# Nanobody variants against a HopJ effector

The target is a HopJ type III effector protein from Marinobacter, and the binder is a 119-residue nanobody. All structures and binding outcomes here are computed predictions, not measurements.

Target: MNVNDALRIHLASLDGGHGDFGDTLALVERHFTYQPTGFHNGPEFNAAGENMGSCKVFGIAQYCSLNEADTLKLFAQHYQQVLDNPADESHANIRQFISTGWSGIRFENAPLRLRETPPEPDTREGTHS

Starting design: DVQLVESGGGLVQAGGSLRLSCAASGFTGIVLGQYWGRQAPGKGREWVSGILGIRGIKAYAKSVKGRFTISRDNAKNTLYLQMNNLKPEDTALYYCARLVSGGGLKSYWGQGTQVTVSS

In silico complex, binder last:
């Protein structure tokens, strides 16, 4: 399954009230090698290796050309926490993206490189150590 | 230099209405959110309603949804709260606040305006 189809299925699951942010991160890991990079989100700068969840979400959303509303859905329960707590300072990258959207996002380097062969899921239950 | 000034509070009978205003001045960063909070005597602060981002996503606490309406006038740099069907439990000091970016996130609060709802 290509990444665009997988992302569409994941977004539909989130719309139905299923899945969480861990599933978004797993989708990114399945299809991409993460390349830590600095990135701007409006006036805020995130150093390479900081806020890796946000970097990964913006990376896959940009790769798949998602609009701003669908990109926010990828944050799952964290986006809901922002909506439920408008006065809080947590989740700064989500709050900033609500205001400046794609026009505020600039990566210093490519955050994601598409894998030729996705990694196999861990199937070694009760594995030897 | 940054200032948030609330007005429009007062004494009102249950079932009545009030309109709060919050005039802002001196802000230079990007406004991420504008909101109203309240503090009843002997209780902690609770958020009431907010507008997030330039797209203006409105949010309401469950206790006020359907009775309160948040709005803003960007030309006047003013935030409003229309409070309808007021109840005695709405009695509180009402604060406006702003969340701003531009070197990290920072919250600013006004001094508050008293709302007292009598039965």
């Amino acid at each position: 399954m290509n990444v665009n189809d997988a992302l569409r299925i994941h977004l539909a699951s989130l719309d139905g009230g299923h899945g969480d942010f861990g599933d978004t991160l797993a989708l990114v890991e399945r299809h991409f090698t993460y390349q830590p990079t600095g990135f701007h989100n409006g006036p805020e700068f995130n150093a390479a290796g900081e806020n890796m969840g946000s970097c990964k979400v913006f990376g896959i959303a940009q790769y798949c050309s998602l609009n701003e509303a669908d990109t926010l859905k990828l944050f799952a329960q964290h986006y809901q926490q922002v909506l439920d707590n408008p006065a809080d300072e947590s989740h700064a990258n989500i709050r900033q993206f609500i205001s400046t959207g794609w026009s505020g996002i600039r990566f210093e380097n490519a955050p994601l490189r598409l894998r030729e062969t996705p990694p196999e899921p861990d199937t070694r239950e009760g594995t030897h150590s | 230099d940054v200032q948030l000034v609330e007005s429009g509070g007062g004494l009102v009978q249950a079932g009545g209405s009030l309109r709060l205003s919050c005039a802002a001045s001196g802000f230079t960063g990007i406004v991420l959110g504008q909101y109203w909070g309240r503090q009843a005597p002997g209780k902690g602060r609770e958020w009431v309603s907010g507008i997030l981002g330039i797209r203006g996503i409105k949010a309401y606490a469950k206790s006020v949804k359907g009775r309160f309406t948040i709005s803003r006038d960007n030309a006047k740099n003013t935030l409003y709260l229309q409070m309808n069907n007021l109840k005695p439990e709405d009695t509180a000091l009402y604060y406006c606040a702003r969340l701003v970016s531009g070197g990290g996130l920072k919250s600013y609060w006004g001094q508050g305006t008293q709302v007292t709802v009598s039965s």

Numbering runs sequentially along each chain rather than following an antibody scheme.

In the starting model, the binder's CDR1 rests Ile30 on target Pro43 and Thr100, Leu32 on Arg95 and Gln96, and Tyr35 on Ala87. Framework Trp47 meets target Asp84 and Pro86. In CDR2, Leu52 covers target Val82, Pro86 and Ile98, while Arg55 pairs with Glu68. CDR3 hydrogen-bonds to target Glu44 through the backbone of Gly102 to Gly104, and gathers Leu99, Leu105 and Ser107 around target Glu89.

Each round edits the reference, the best design so far.

## 1. Positions 54 and 107

Introducing isoleucine 54 to lysine and serine 107 to arginine greatly increases predicted affinity. Ser107 hydrogen-bonds to target Glu89, whereas arginine packs against it, forms a salt bridge and also bonds to the target's Ala87 backbone. Lys54 keeps the contact with target Ser99 and adds Thr100, and binder Leu52 gains target Leu83. Charge pairing plausibly helps, but neither edit is isolated. Both carry forward.

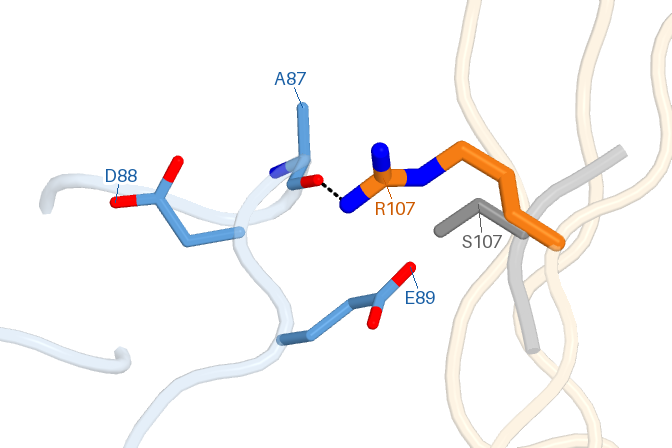
Serine 107 to arginine, with the old side chain gray, the new one orange, and target Ala87, Asp88 and Glu89 blue. The close-ups each come from a single predicted structure, whose polar contacts are dashed; only those that persist from model to model count as bonds in the text.

## 2. Positions 101 and 107

For serine 101 to lysine with arginine 107 to lysine, the computed verdict is strongly detrimental. The variant has no reliable placement. Lys101 may sacrifice serine's hydrogen bond to target Gln96, and Lys107, though still positive, may fail to span target Ala87 and Glu89. The reference stands.

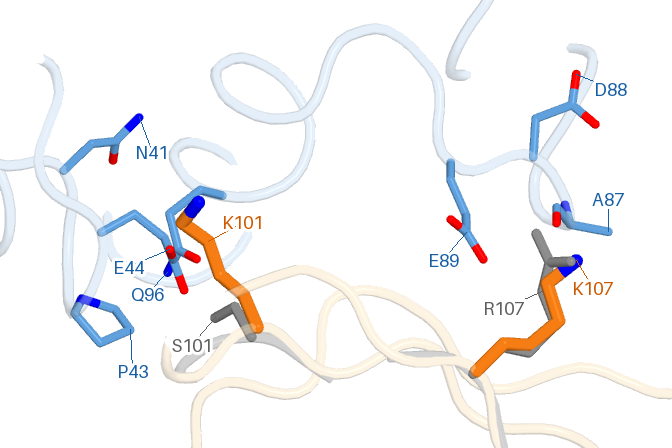
Serine 101 and arginine 107 to lysine, overlaid on the reference pose near target Glu44, Glu89 and Gln96.

## 3. Positions 32 and 35

Leucine 32 to histidine and tyrosine 35 to leucine on the binder: predicted binding sharply down against the reference. The pose is uncertain. Polar histidine may replace leucine poorly against target Arg95 and Gln96, although the contact with target Ala87 could also suffer. Neither edit is kept.

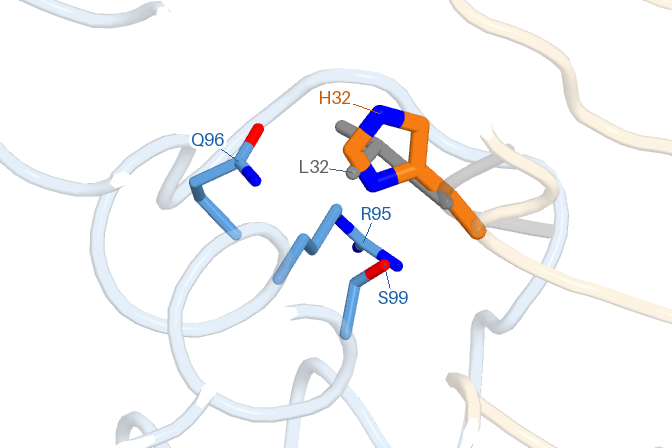
Leucine 32 to histidine beside target Arg95, Gln96 and Ser99.

## 4. Positions 33 and 35

Introducing glycine 33 to alanine and tyrosine 35 to leucine increases modelled affinity. Ala33 grazes target Pro86, where glycine has no steady contact, and Leu35 reaches Pro86 as well as Ala87. Binder Trp47 gains target Ala87, while Arg107 loses its packing on Glu89 but keeps the salt bridge.

The pair may fit this nonpolar loop segment more closely, and both carry forward. Leu35 is thus tolerated here, suggesting that round 3 reflects either His32 or the absence of Ala33.

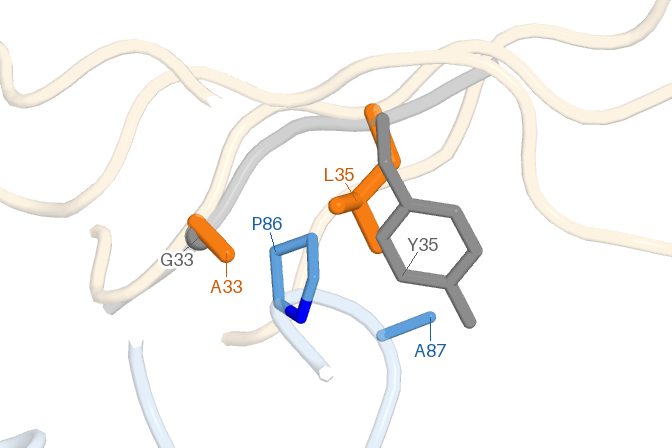
Glycine 33 to alanine and tyrosine 35 to leucine beside target Pro86 and Ala87.

## 5. Positions 32 and 105

For leucine 32 to tyrosine with leucine 105 to glutamine, the predicted verdict is strongly detrimental. No dependable pose emerges. Tyrosine may crowd target Arg95 and Gln96, or glutamine may pack less well along target Glu89. Both leucines stay.

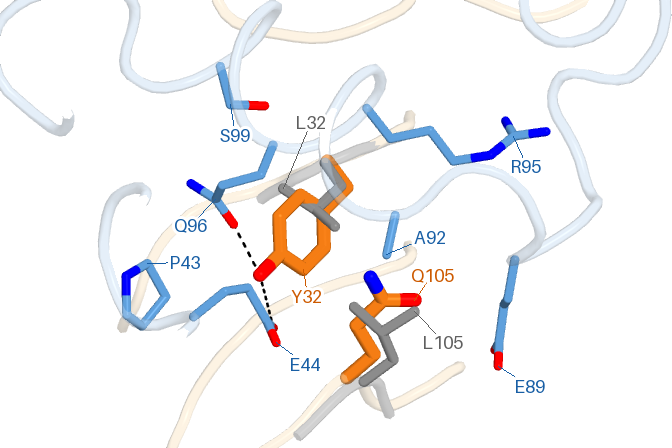
Leucine 32 to tyrosine and leucine 105 to glutamine near target Glu89, Ala92, Arg95 and Gln96.

## 6. Positions 105 and 107

Leucine 105 to tyrosine and arginine 107 to tyrosine: computed binding falls far below the reference. The complex is unresolved. Both original residues contact target Glu89, so added bulk and lost charge are both possible causes. The pair is dropped.

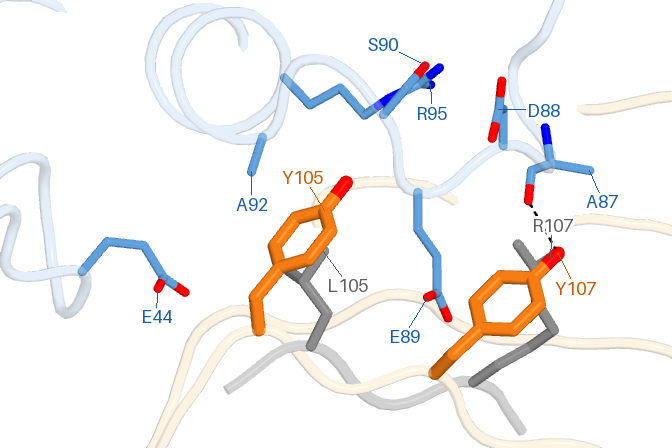
Leucine 105 and arginine 107 to tyrosine near target Ala87, Glu89 and Ala92.

## 7. Position 107

Introducing arginine 107 to tyrosine alone greatly decreases predicted affinity. Tyrosine finds no lasting partner, giving up the bonds to target Ala87 and Glu89. The pose shifts, separating binder Leu52 from target Ile98 and binder Leu99 from Glu89. Arginine, which stays, appears to steady the wider interface, and its loss could suffice to explain round 6.

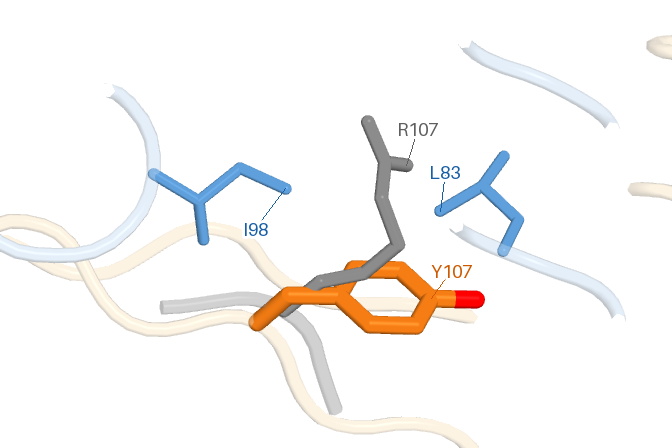
Arginine 107 to tyrosine, with the old binder overlaid on the new pose and target Leu83 and Ile98 drawn.

## 8. Position 105

For leucine 105 to isoleucine, the computed verdict is beneficial. Both isomers lie against target Glu89. Binder Gly103 regains a backbone hydrogen bond to target Glu44, while Leu32 loses target Arg95. Branching nearer the backbone may settle the neighbouring glycines, though the contacts do not establish this. Ile105 joins the reference.

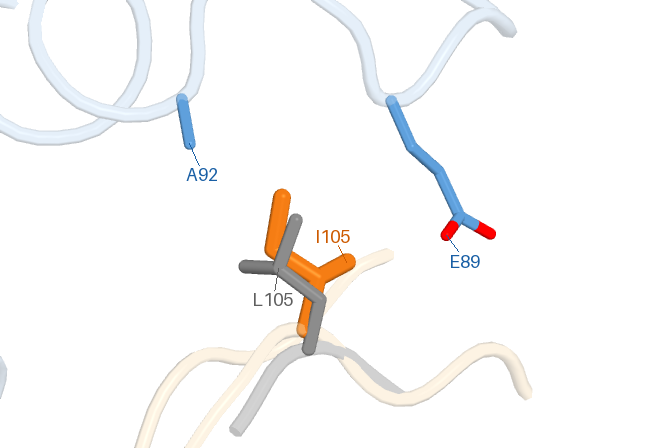
Leucine 105 to isoleucine beside target Glu89 and Ala92.

## 9. Position 99

Leucine 99 to tyrosine on the binder: predicted binding steeply down. Leucine only brushes the target loop from Pro86 to Glu89, and the variant cannot be placed with confidence. Light contact may not mean there is room for a rigid ring. Leu99 stays.

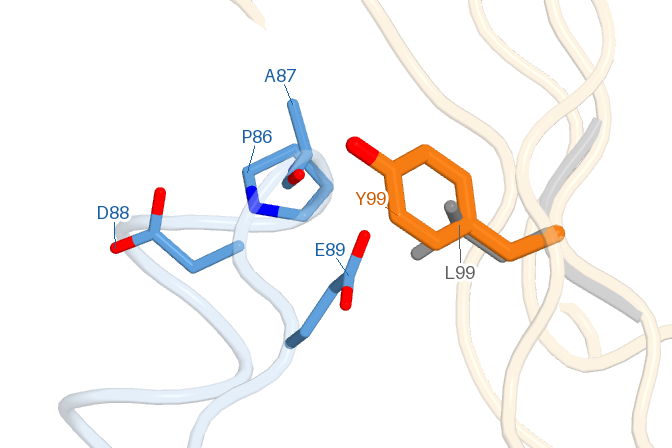
Leucine 99 to tyrosine, overlaid on the reference pose beside target Pro86 to Glu89.

## 10. Position 105

Introducing isoleucine 105 to methionine leaves predicted affinity essentially unchanged. Methionine retains target Glu89 and also reaches Ala92. The cost of ordering a more flexible side chain may offset the extra contact. The reference keeps isoleucine.

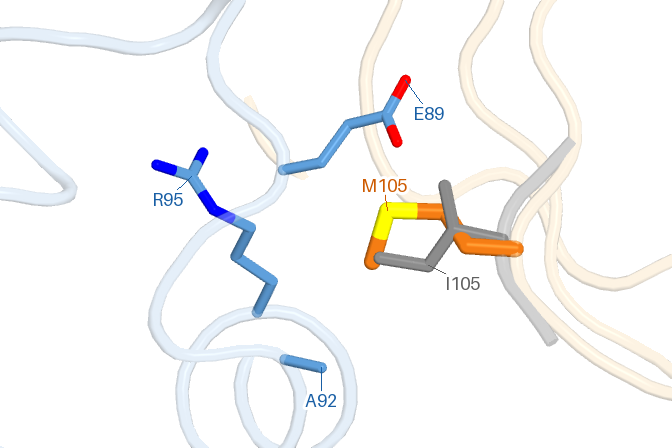
Isoleucine 105 to methionine beside target Glu89, Ala92 and Arg95.

## 11. Positions 50 and 52

For glycine 50 to arginine with leucine 52 to aspartate, the modelled verdict is strongly detrimental. No trustworthy pose results. Leu52 covers target Val82, Leu83, Pro86 and Ile98, a hydrophobic patch where burying aspartate should be costly. Arginine may also overfill the space at position 50. Neither edit is kept.

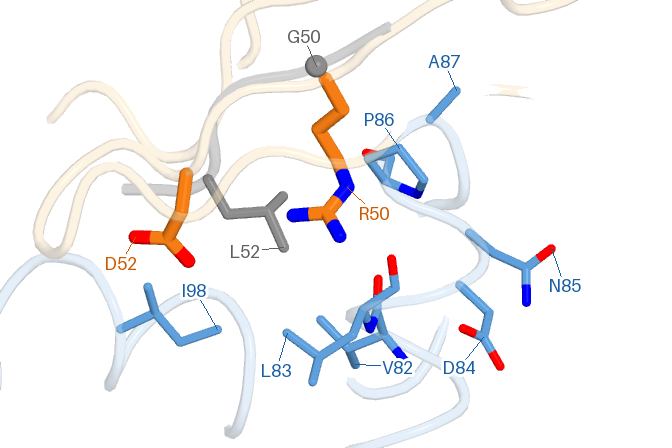
Glycine 50 to arginine and leucine 52 to aspartate, overlaid on the reference pose near target Val82, Leu83, Pro86 and Ile98.

## 12. Positions 52 and 104

Leucine 52 to glycine and glycine 104 to asparagine: expected binding far below the reference. Placement is unreliable. Gly52 has no side chain to cover the hydrophobic patch, and Asn104 may distort the backbone that bonds to target Glu44. The reference holds.

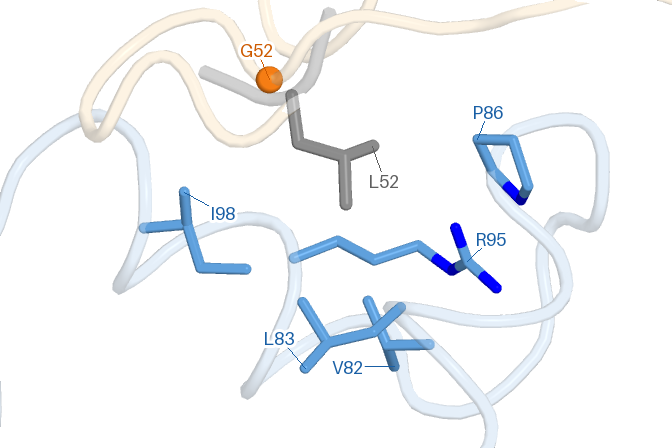
Leucine 52 to glycine, overlaid on the reference pose near target Val82, Leu83, Pro86 and Ile98.

## 13. Positions 52 and 55

Introducing leucine 52 to tyrosine and arginine 55 to valine greatly decreases computed affinity. The model settles on no clear arrangement. In the reference, Arg55 forms a salt bridge with target Glu68, lies against Ala69 and Ile98, and shares a backbone hydrogen bond with Ile98. Valine lacks that charge and reach, and tyrosine may be too large for the adjoining patch. Both are dropped.

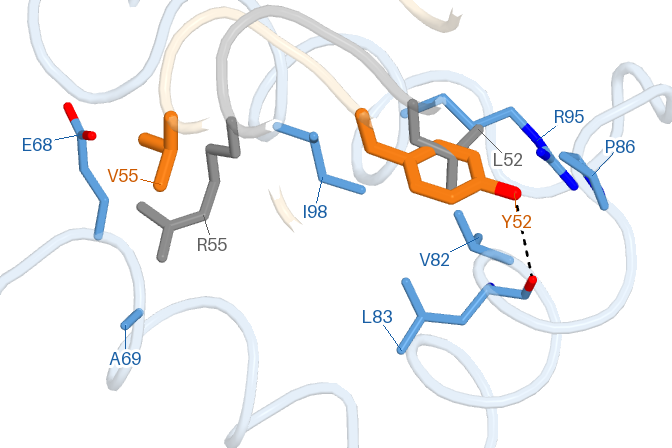
Leucine 52 to tyrosine and arginine 55 to valine near target Glu68, Ala69, Leu83 and Ile98.

## 14. Position 50

For glycine 50 to glutamate, the predicted verdict is strongly detrimental. Glycine has no regular target contact and the variant's pose is doubtful, so contacts offer no explanation. Together with round 11, this suggests little tolerance for a long, charged side chain. Gly50 stays.

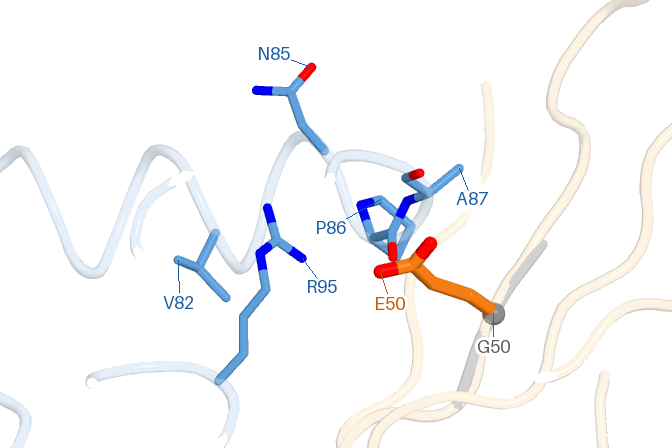
Glycine 50 to glutamate, overlaid on the reference pose near target Val82, Pro86 and Arg95.

## 15. Positions 101 and 104

Serine 101 to arginine and glycine 104 to histidine: modelled binding sharply down. Arg101 forms a salt bridge with target Glu44, but the hydrogen bonds from Ser101 to target Gln96 and from Gly104 to Glu44 disappear. Binder Trp47, Arg55 and Ile57 lose target Ala87, Ala69 and Leu83, respectively. The new charge pair apparently cannot repay these losses, and the reference stands.

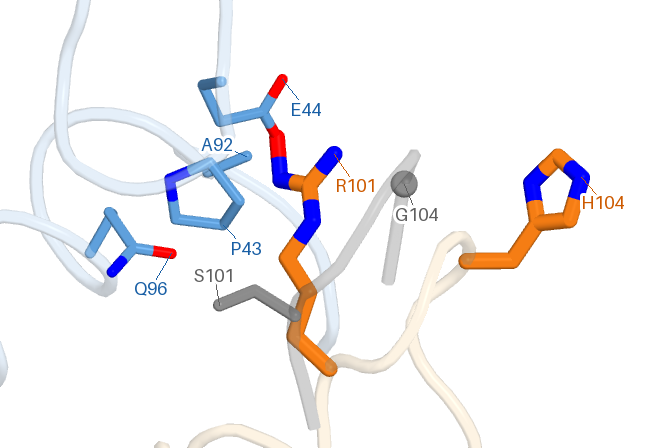
Serine 101 to arginine and glycine 104 to histidine near target Pro43, Glu44, Ala92 and Gln96.

## 16. Position 107

Introducing arginine 107 to phenylalanine greatly decreases predicted affinity. The pose is indeterminate, but phenylalanine can neither pair with target Glu89 nor hydrogen-bond to Ala87. As with tyrosine, a ring seems a poor substitute for these polar links. Arg107 stays.

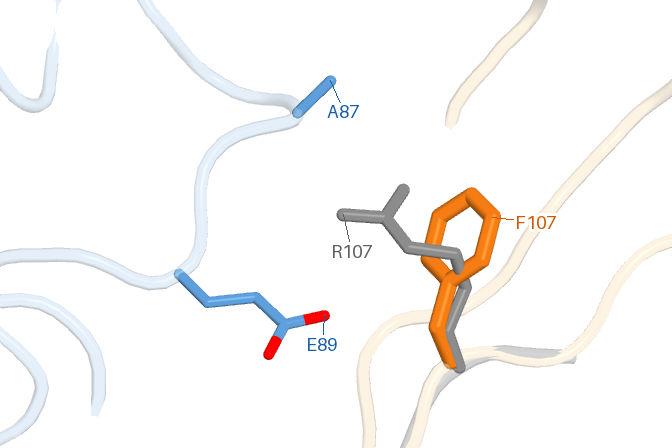
Arginine 107 to phenylalanine, overlaid on the reference pose beside target Ala87 and Glu89.

## The resulting design

The best design is the round 8 variant, carrying Ala33, Leu35, Lys54, Ile105 and Arg107. Its predicted binding is far better than the start's, and its interface is modelled with confidence.

Final design: DVQLVESGGGLVQAGGSLRLSCAASGFTGIVLAQLWGRQAPGKGREWVSGILGKRGIKAYAKSVKGRFTISRDNAKNTLYLQMNNLKPEDTALYYCARLVSGGGIKRYWGQGTQVTVSS

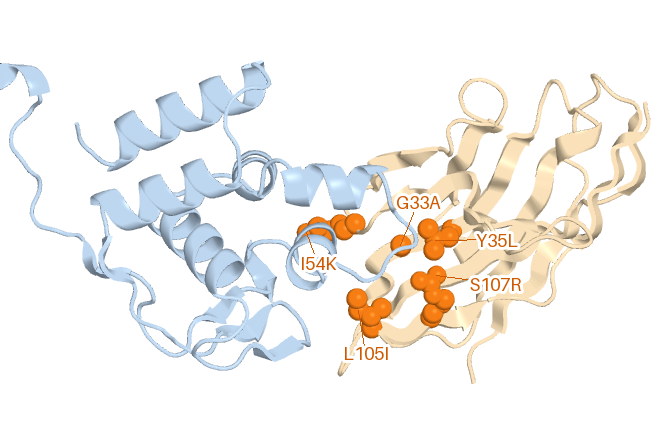
The final complex, with the target pale blue, the binder pale orange and side chains that differ from the start as orange spheres.

## What the predictions favor

The predictions favor nonpolar packing supported by charge pairs. Binder Leu52 and Ile57 cover the patch around target Leu83 and Ile98, while Leu35 and Trp47 meet Pro86 and Ala87, with Ala33 alongside. Arginines at binder positions 107 and 55 pair with target Glu89 and Glu68. Single edits support Arg107, whereas the case for Leu32, Leu52 and Arg55 rests on paired edits.

In CDR3, the models favor a small hydrogen-bonding residue at 101 facing target Gln96, glycines at 102 to 104 offering their backbone to target Glu44, and isoleucine or methionine at 105.

They disfavor aromatic rings at binder position 107, tyrosine at 99 and glutamate at 50. Less certainly, they also disfavor rings at 32, long basic side chains at 101, replacing Gly104, and making position 52 charged, tiny or aromatic.